# Mutations of a minibinder against a tRNA adenosine deaminase-associated protein

Target, a tRNA adenosine deaminase-associated protein from Actinomycetota (possibly one domain of it): MSVDFGLIAWHEDGRWDAAQILTTRDIGAVMDSLKAQQTNGGAIALIAIEDEFVIIARSLGGSMQMMISDVTYAIDYEVAADLVEVLDLEFPEEDDESQPGGDLDLLNDLGVSEMELLSILDDTELYPDEQLEAIANRLGFGEQFNQVIESN

Starting minibinder, 93 residues: SSIRVEADRILIDGVALAARMGAPGLRPDELKKFLRAFARRFRKQLRAEYGRPAGVKPEDLTVSVAEQPDGRYDLLIDYNPRKISAAAILARL

Here is the predicted structure of the unmutated complex.
Amino acid sequence: MSVDFGLIAWHEDGRWDAAQILTTRDIGAVMDSLKAQQTNGGAIALIAIEDEFVIIARSLGGSMQMMISDVTYAIDYEVAADLVEVLDLEFPEEDDESQPGGDLDLLNDLGVSEMELLSILDDTELYPDEQLEAIANRLGFGEQFNQVIESN
Amino acid sequence: SSIRVEADRILIDGVALAARMGAPGLRPDELKKFLRAFARRFRKQLRAEYGRPAGVKPEDLTVSVAEQPDGRYDLLIDYNPRKISAAAILARL
């Protein structure tokens, strides 16, 4: 059985720090964890559900933005269905094609454009946690990301 | 036969697969939906069994639905034969 990976990262005083999230299947808990990081730089959650898909969430200045790499997982995964509902997206049909959903530009101001983000998430040579590692490297906390993986 | 094995792909006749799984007689639109649902579940099963523990990357093993020129639907499994064998895949069917 494939295992989830969850990480929250925050930026304060010119530095990134990161910690593992264990409640990867509870969107409310993820949102609460992000809100609890009351930093000027905000907080980012990077979540891989099994070897199947990615959820990214970000809290900055009281704003919450979230995305899912493929909305069609709402058919089979409760956490994805919950996210589709929270984002007020149309629930997918069985024959819908894979497509991302939500706030796809949520990392734009940090130098990861929507186009670059989706390019990484479309890379079929990478498992979801490896896609997240690439994203963390682009954002500048790849070392902290790797320390979380190695500790776990 | 209903299963055709090529060097880097397996094609399974959709009607035969649906019948084997207890759903004979589906109309084409019903069959397509059945096969897409089956493909998602089977891909997940194969990844759990043969994914990263065996060094198989996502692109090395895919399961999809192919519409053939004659209007039939096949379950299509594309695989990297250097990483996983057709026999290993079919053993999970």

The site was strongly acidic. Arginines and lysines along binder helix 2 faced target Glu50, Asp51, Glu52, Asp76, Glu94, Asp95 and Asp129, while the following loop lay against target Thr124 through Tyr127. All structures and outcomes came from computation, not experiment.

Each variant carried one binder mutation and was compared with the parent, the best design at that point.

## Isoleucine in place of Arg47

Arg47 formed a salt bridge with target Glu52 and a hydrogen bond to the backbone of target Asp51. The variant probably ranked worse, and the parent stayed. Its pose was uncertain, but isoleucine's side chain can make neither polar interaction.

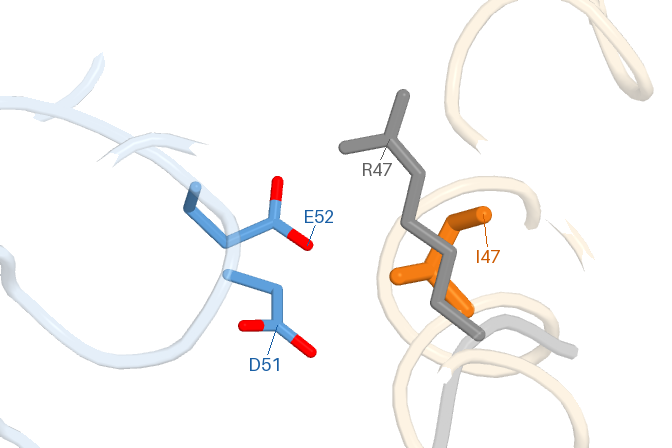
Isoleucine (orange) in place of Arg47 (gray), with target Asp51 and Glu52 in blue. Each close-up shows one of several predicted models, with close polar atoms joined by dashes; the text follows the consensus of the predictions, so the two can differ.

## Histidine in place of Arg40

Arg40 paired with target Asp76 and Glu94. Predicted affinity fell, so arginine was retained. No reliable pose emerged, though a shorter, mostly neutral histidine would presumably serve these carboxylates poorly.

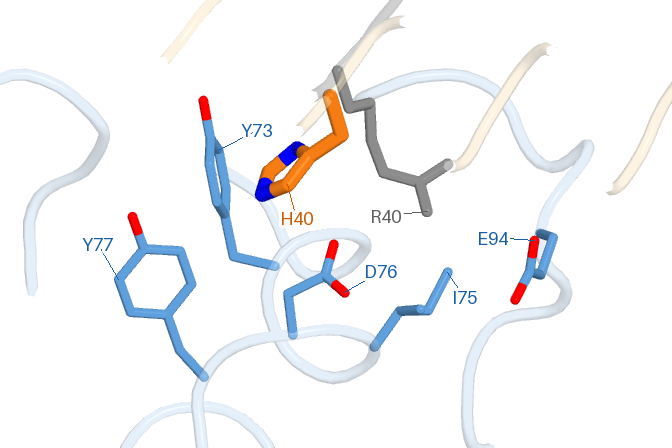
Histidine in place of Arg40, with target Ile75, Asp76 and Glu94.

## Alanine in place of Arg36

Arg36 rested against target Asp95 and hydrogen-bonded to the backbone of target Asp96. This variant ranked far better and became the parent. Alanine still touched Asp95, while binder Arg40 gained packing against target Ile75 and Glu94, and binder Pro58 against target Thr124. Removing a bulky side chain may have let the binder settle closer.

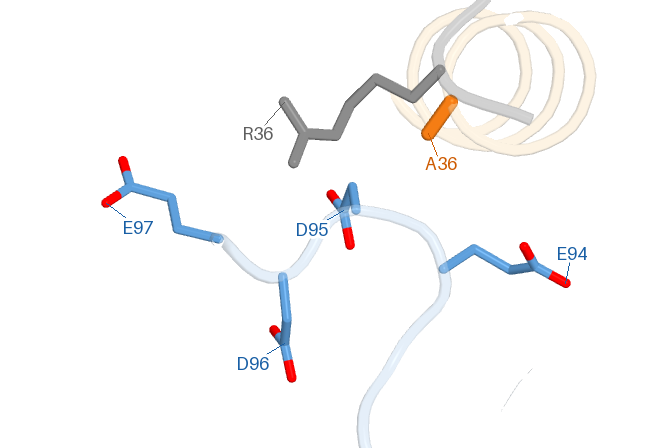
Alanine in place of Arg36, with target Asp95 and Asp96.

## Glutamate in place of Lys33

Lys33 made a salt bridge with target Glu93 and lay along Glu94 and Asp95. The mutation was predicted to weaken binding and was dropped. Glutamate lost the bridge and sat near target Asp95, suggesting repulsion. Binder Arg40 also lost its packing against target Glu94.

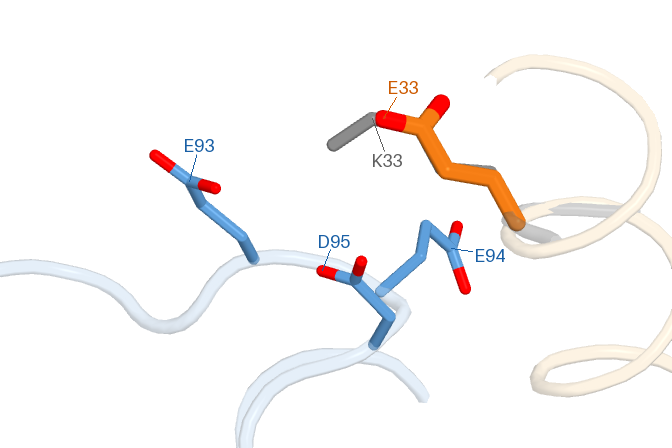
Glutamate in place of Lys33, with target Glu93, Glu94 and Asp95.

## Leucine in place of Arg43

Arg43 formed a salt bridge with target Glu52. The ranking was about level, and the parent stayed. Leucine made no lasting contact, so the bridge seemed dispensable, perhaps because binder Arg47 also engaged that glutamate.

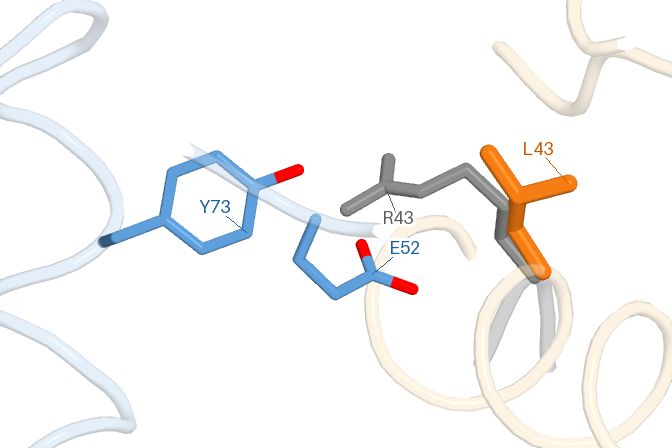
Leucine in place of Arg43, with target Glu52 and Tyr73.

## Arginine in place of Lys44

Lys44 leaned on target Tyr77 and hydrogen-bonded to it. Predicted affinity rose, and the mutation was carried forward. Arginine kept both interactions and added packing against target Glu52. Hydrogen bonds also appeared from binder Arg43 to target Tyr73 and from binder Arg47 to the target's Asp51 backbone. The broader side chain may have helped by reaching Glu52, which lysine missed in this parent.

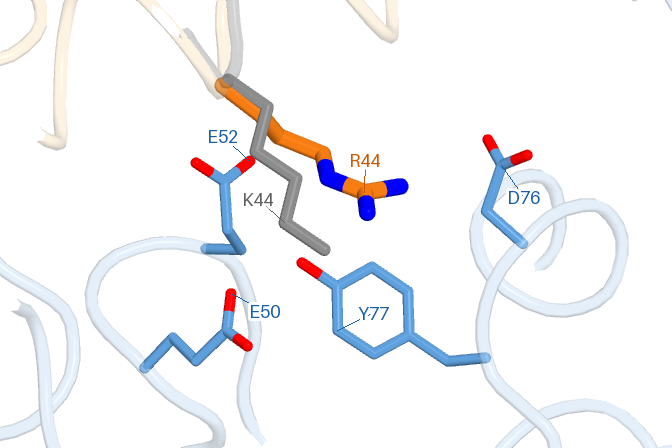
Arginine in place of Lys44, with target Glu50, Glu52 and Tyr77.

## Histidine in place of Arg52

Binder Arg52 bridged target Asp51 and Asp129, and held target Tyr127 through packing and a backbone hydrogen bond. The variant ranked far worse and was set aside. Histidine touched and hydrogen-bonded to Asp51 alone, probably lacking the length and charge to span both aspartates.

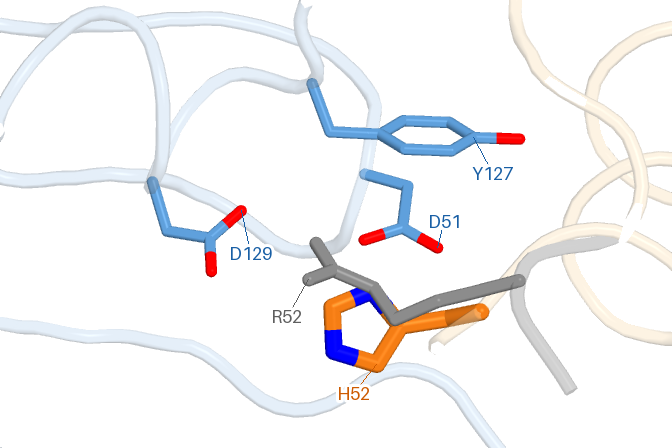
Histidine in place of Arg52, with target Asp51, Tyr127 and Asp129.

## Tryptophan in place of Pro58

Pro58, in the loop, nestled against target Thr124, Leu126 and Tyr127. Predicted affinity fell, and proline stayed. Tryptophan contacted target Glu52, Thr124 and Pro128 and hydrogen-bonded to the Asp51 backbone. Binder Lys57 gained contacts, but binder Arg47 and Arg52 lost hydrogen bonds, suggesting that the large ring disturbed the surrounding fit.

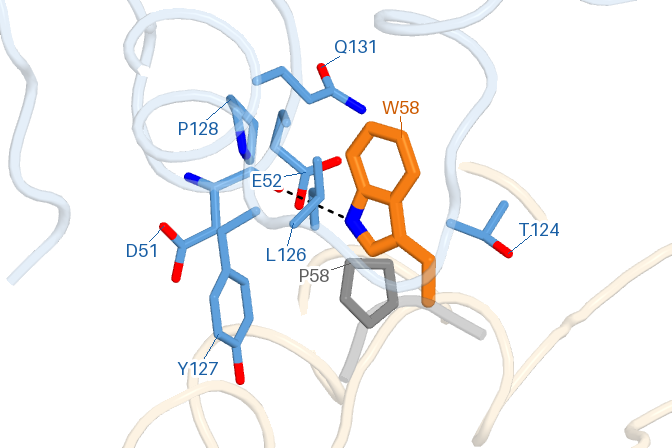
Tryptophan in place of Pro58, with target Asp51, Thr124, Tyr127 and Pro128.

## Histidine in place of Arg47

Arg47 engaged target Glu52 and the Asp51 backbone. This variant ranked worse and was not kept. Histidine found no stable partner. Together with the isoleucine result, this suggested a need for a long, positive side chain.

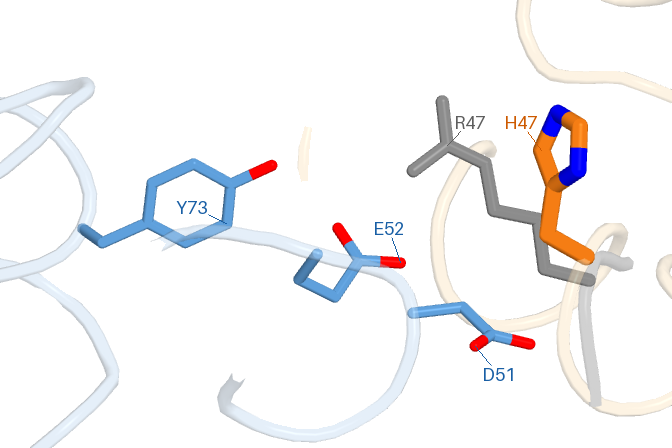
Histidine in place of Arg47, with target Asp51, Glu52 and Tyr73.

## Threonine in place of Ala37

Ala37, on helix 2, only grazed target Glu94. The mutation was predicted to strengthen binding and joined the parent. Threonine also merely brushed Glu94, and binder Arg40 lost its salt bridge to that residue. The contacts did not explain the gain.

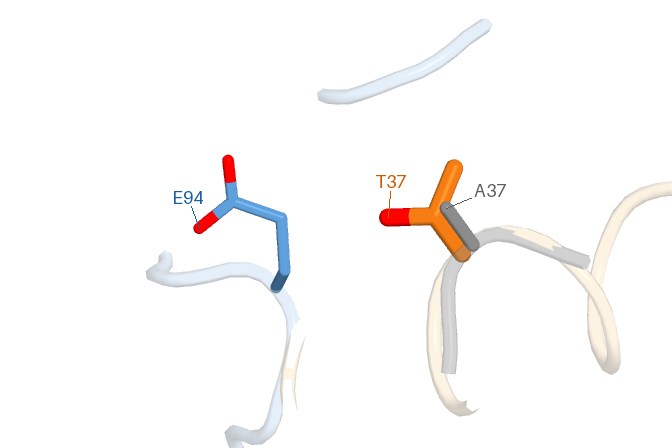
Threonine in place of Ala37, with target Glu94.

## Glutamate in place of Arg41

Arg41 lay against target Asp76 and formed a salt bridge with it. Predicted affinity fell, leaving the parent unchanged. Glutamate put a negative charge beside Asp76, a likely source of repulsion. Binder Arg44 shifted to that aspartate, giving up its bridge to target Glu50 and its hydrogen bond to target Tyr77.

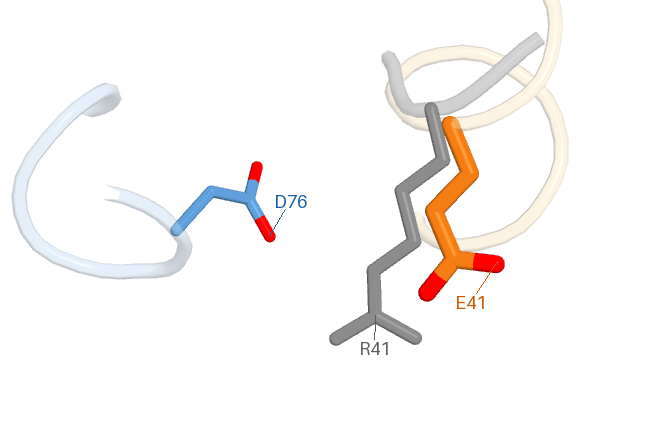
Glutamate in place of Arg41, with target Asp76.

## Tyrosine in place of Gly51

Binder Gly51, late in helix 2, made only glancing contact with target Tyr127. The variant ranked worse and was dropped. Tyrosine reached target Met1, a contact that left the decline unexplained. Glycine may better suit the backbone as the helix nears its end.

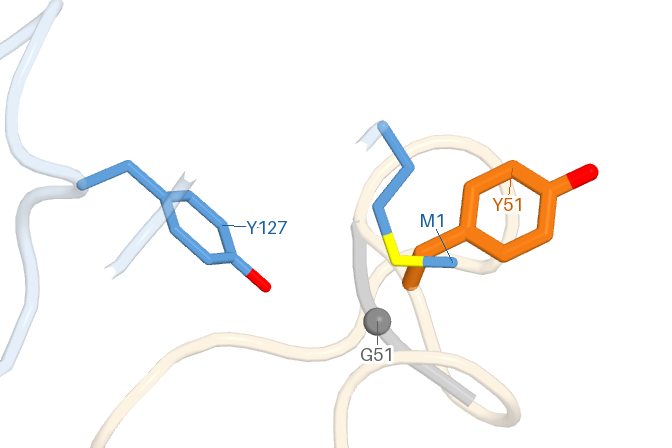
Tyrosine in place of Gly51, with target Met1 and Tyr127.

## Glycine in place of Glu59

Glu59 shared a backbone-to-backbone hydrogen bond with target Thr124 and touched both Thr124 and the like-charged Glu125. Predicted affinity rose, making this variant the parent. Glycine preserved the hydrogen bond. Removing the carboxylate probably eased repulsion, although binder Asp60 now lay near target Glu125.

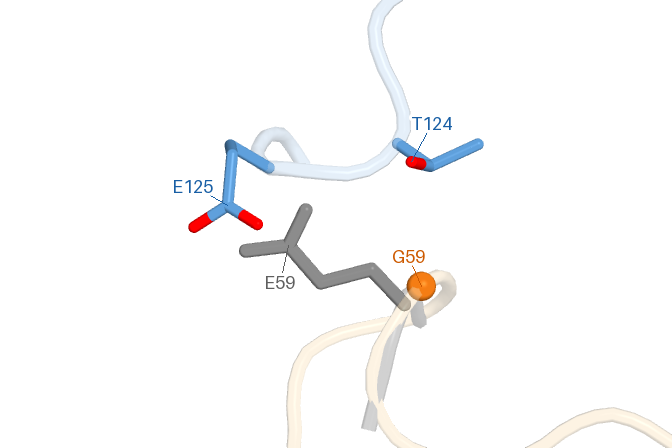
Glycine in place of Glu59, with target Thr124 and Glu125.

## Lysine in place of Arg44

Arg44 now paired with target Glu50, touched Glu52 and Tyr77, and hydrogen-bonded to the tyrosine. Predicted affinity was essentially unchanged, and arginine stayed. Lysine reproduced these interactions, though binder Arg41 lost packing against target Asp76. Arginine's earlier advantage apparently depended on the surrounding sequence.

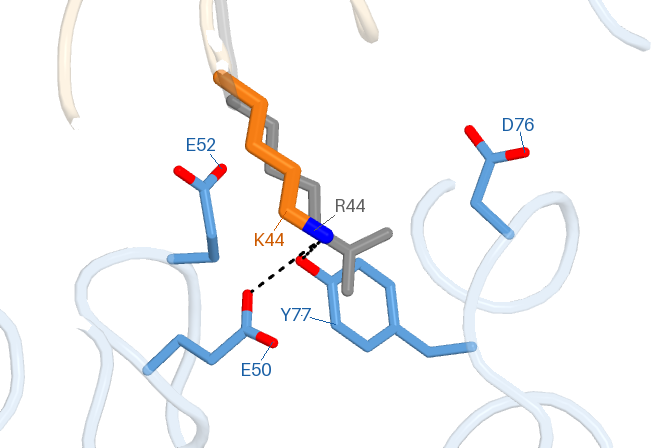
Lysine in place of Arg44, with target Glu50, Glu52 and Tyr77.

## Methionine in place of Val56

The backbone of loop residue Val56 hydrogen-bonded to target Tyr127. The mutation was predicted to weaken binding greatly and was discarded. The binder adopted a different pose, with methionine only skimming target Glu125 and Tyr127. Branched, compact valine may have held the loop in shape for that bond.

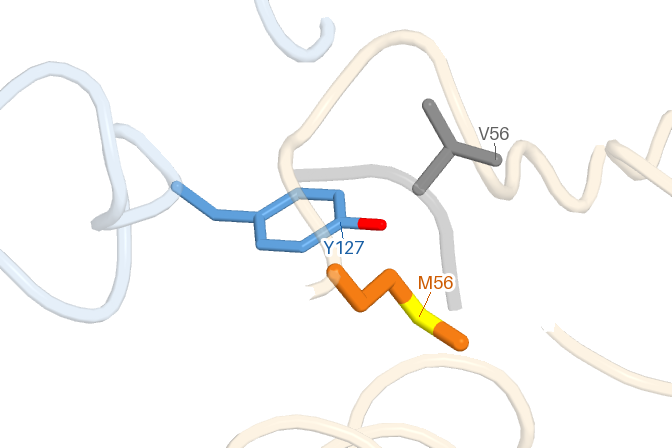
Methionine in place of Val56, with target Tyr127.

## Aspartate in place of Pro58

Pro58 still sat against target Thr124, Leu126 and Tyr127. The variant ranked worse, so the parent stood. Aspartate gained a backbone hydrogen bond with Thr124 but left Leu126 and Tyr127, and binder Arg40 and Arg44 lost some packing. As with tryptophan, new hydrogen bonds apparently could not replace proline's compact, nonpolar fit.

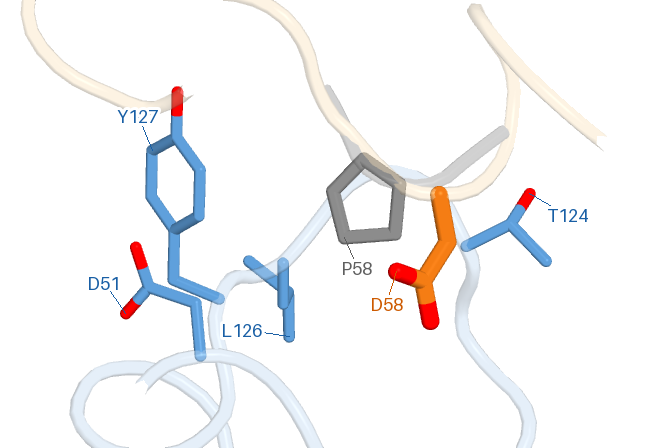
Aspartate in place of Pro58, with target Thr124, Leu126 and Tyr127.

## The final design and what the predictions favored

The best design combined Ala36, Thr37, Arg44 and Gly59. It ranked far better than the start, and its interface was predicted with confidence.

Final sequence: SSIRVEADRILIDGVALAARMGAPGLRPDELKKFLATFARRFRRQLRAEYGRPAGVKPGDLTVSVAEQPDGRYDLLIDYNPRKISAAAILARL

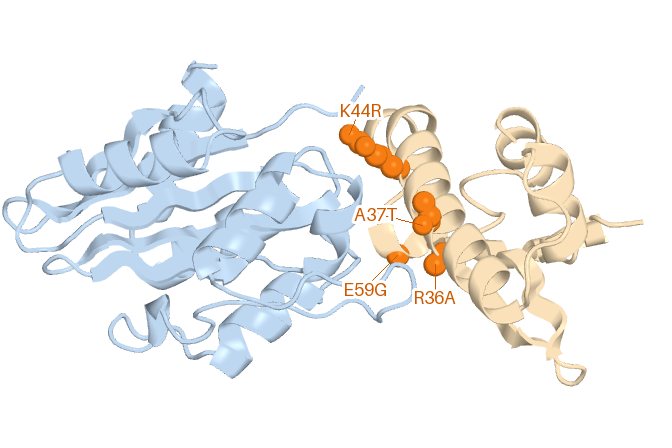
The final complex, with the target pale blue, the binder pale orange and the side chains that differ from the start as orange spheres.

The predictions favored long, positive side chains along binder helix 2. Arg52 stood out, spanning target Asp51 and Asp129. It was supported by Lys33 at target Glu93, Arg40 at target Ile75 and Glu94, Arg41 at target Asp76, and Arg47 at target Glu52. Position 44 eventually accepted either arginine or lysine. Charge was not needed everywhere: position 43 tolerated leucine, and alanine was much preferred to arginine at 36. Threonine outranked alanine at 37 for unclear reasons.

In the binder loop, the predictions favored Val56 and Pro58 beside target Tyr127, and glycine at 59 for a backbone bond to target Thr124 without added charge. They argued against acidic residues facing target carboxylates, histidine in place of the arginines at 40, 47 and 52, and larger side chains at 51, 56 and 58.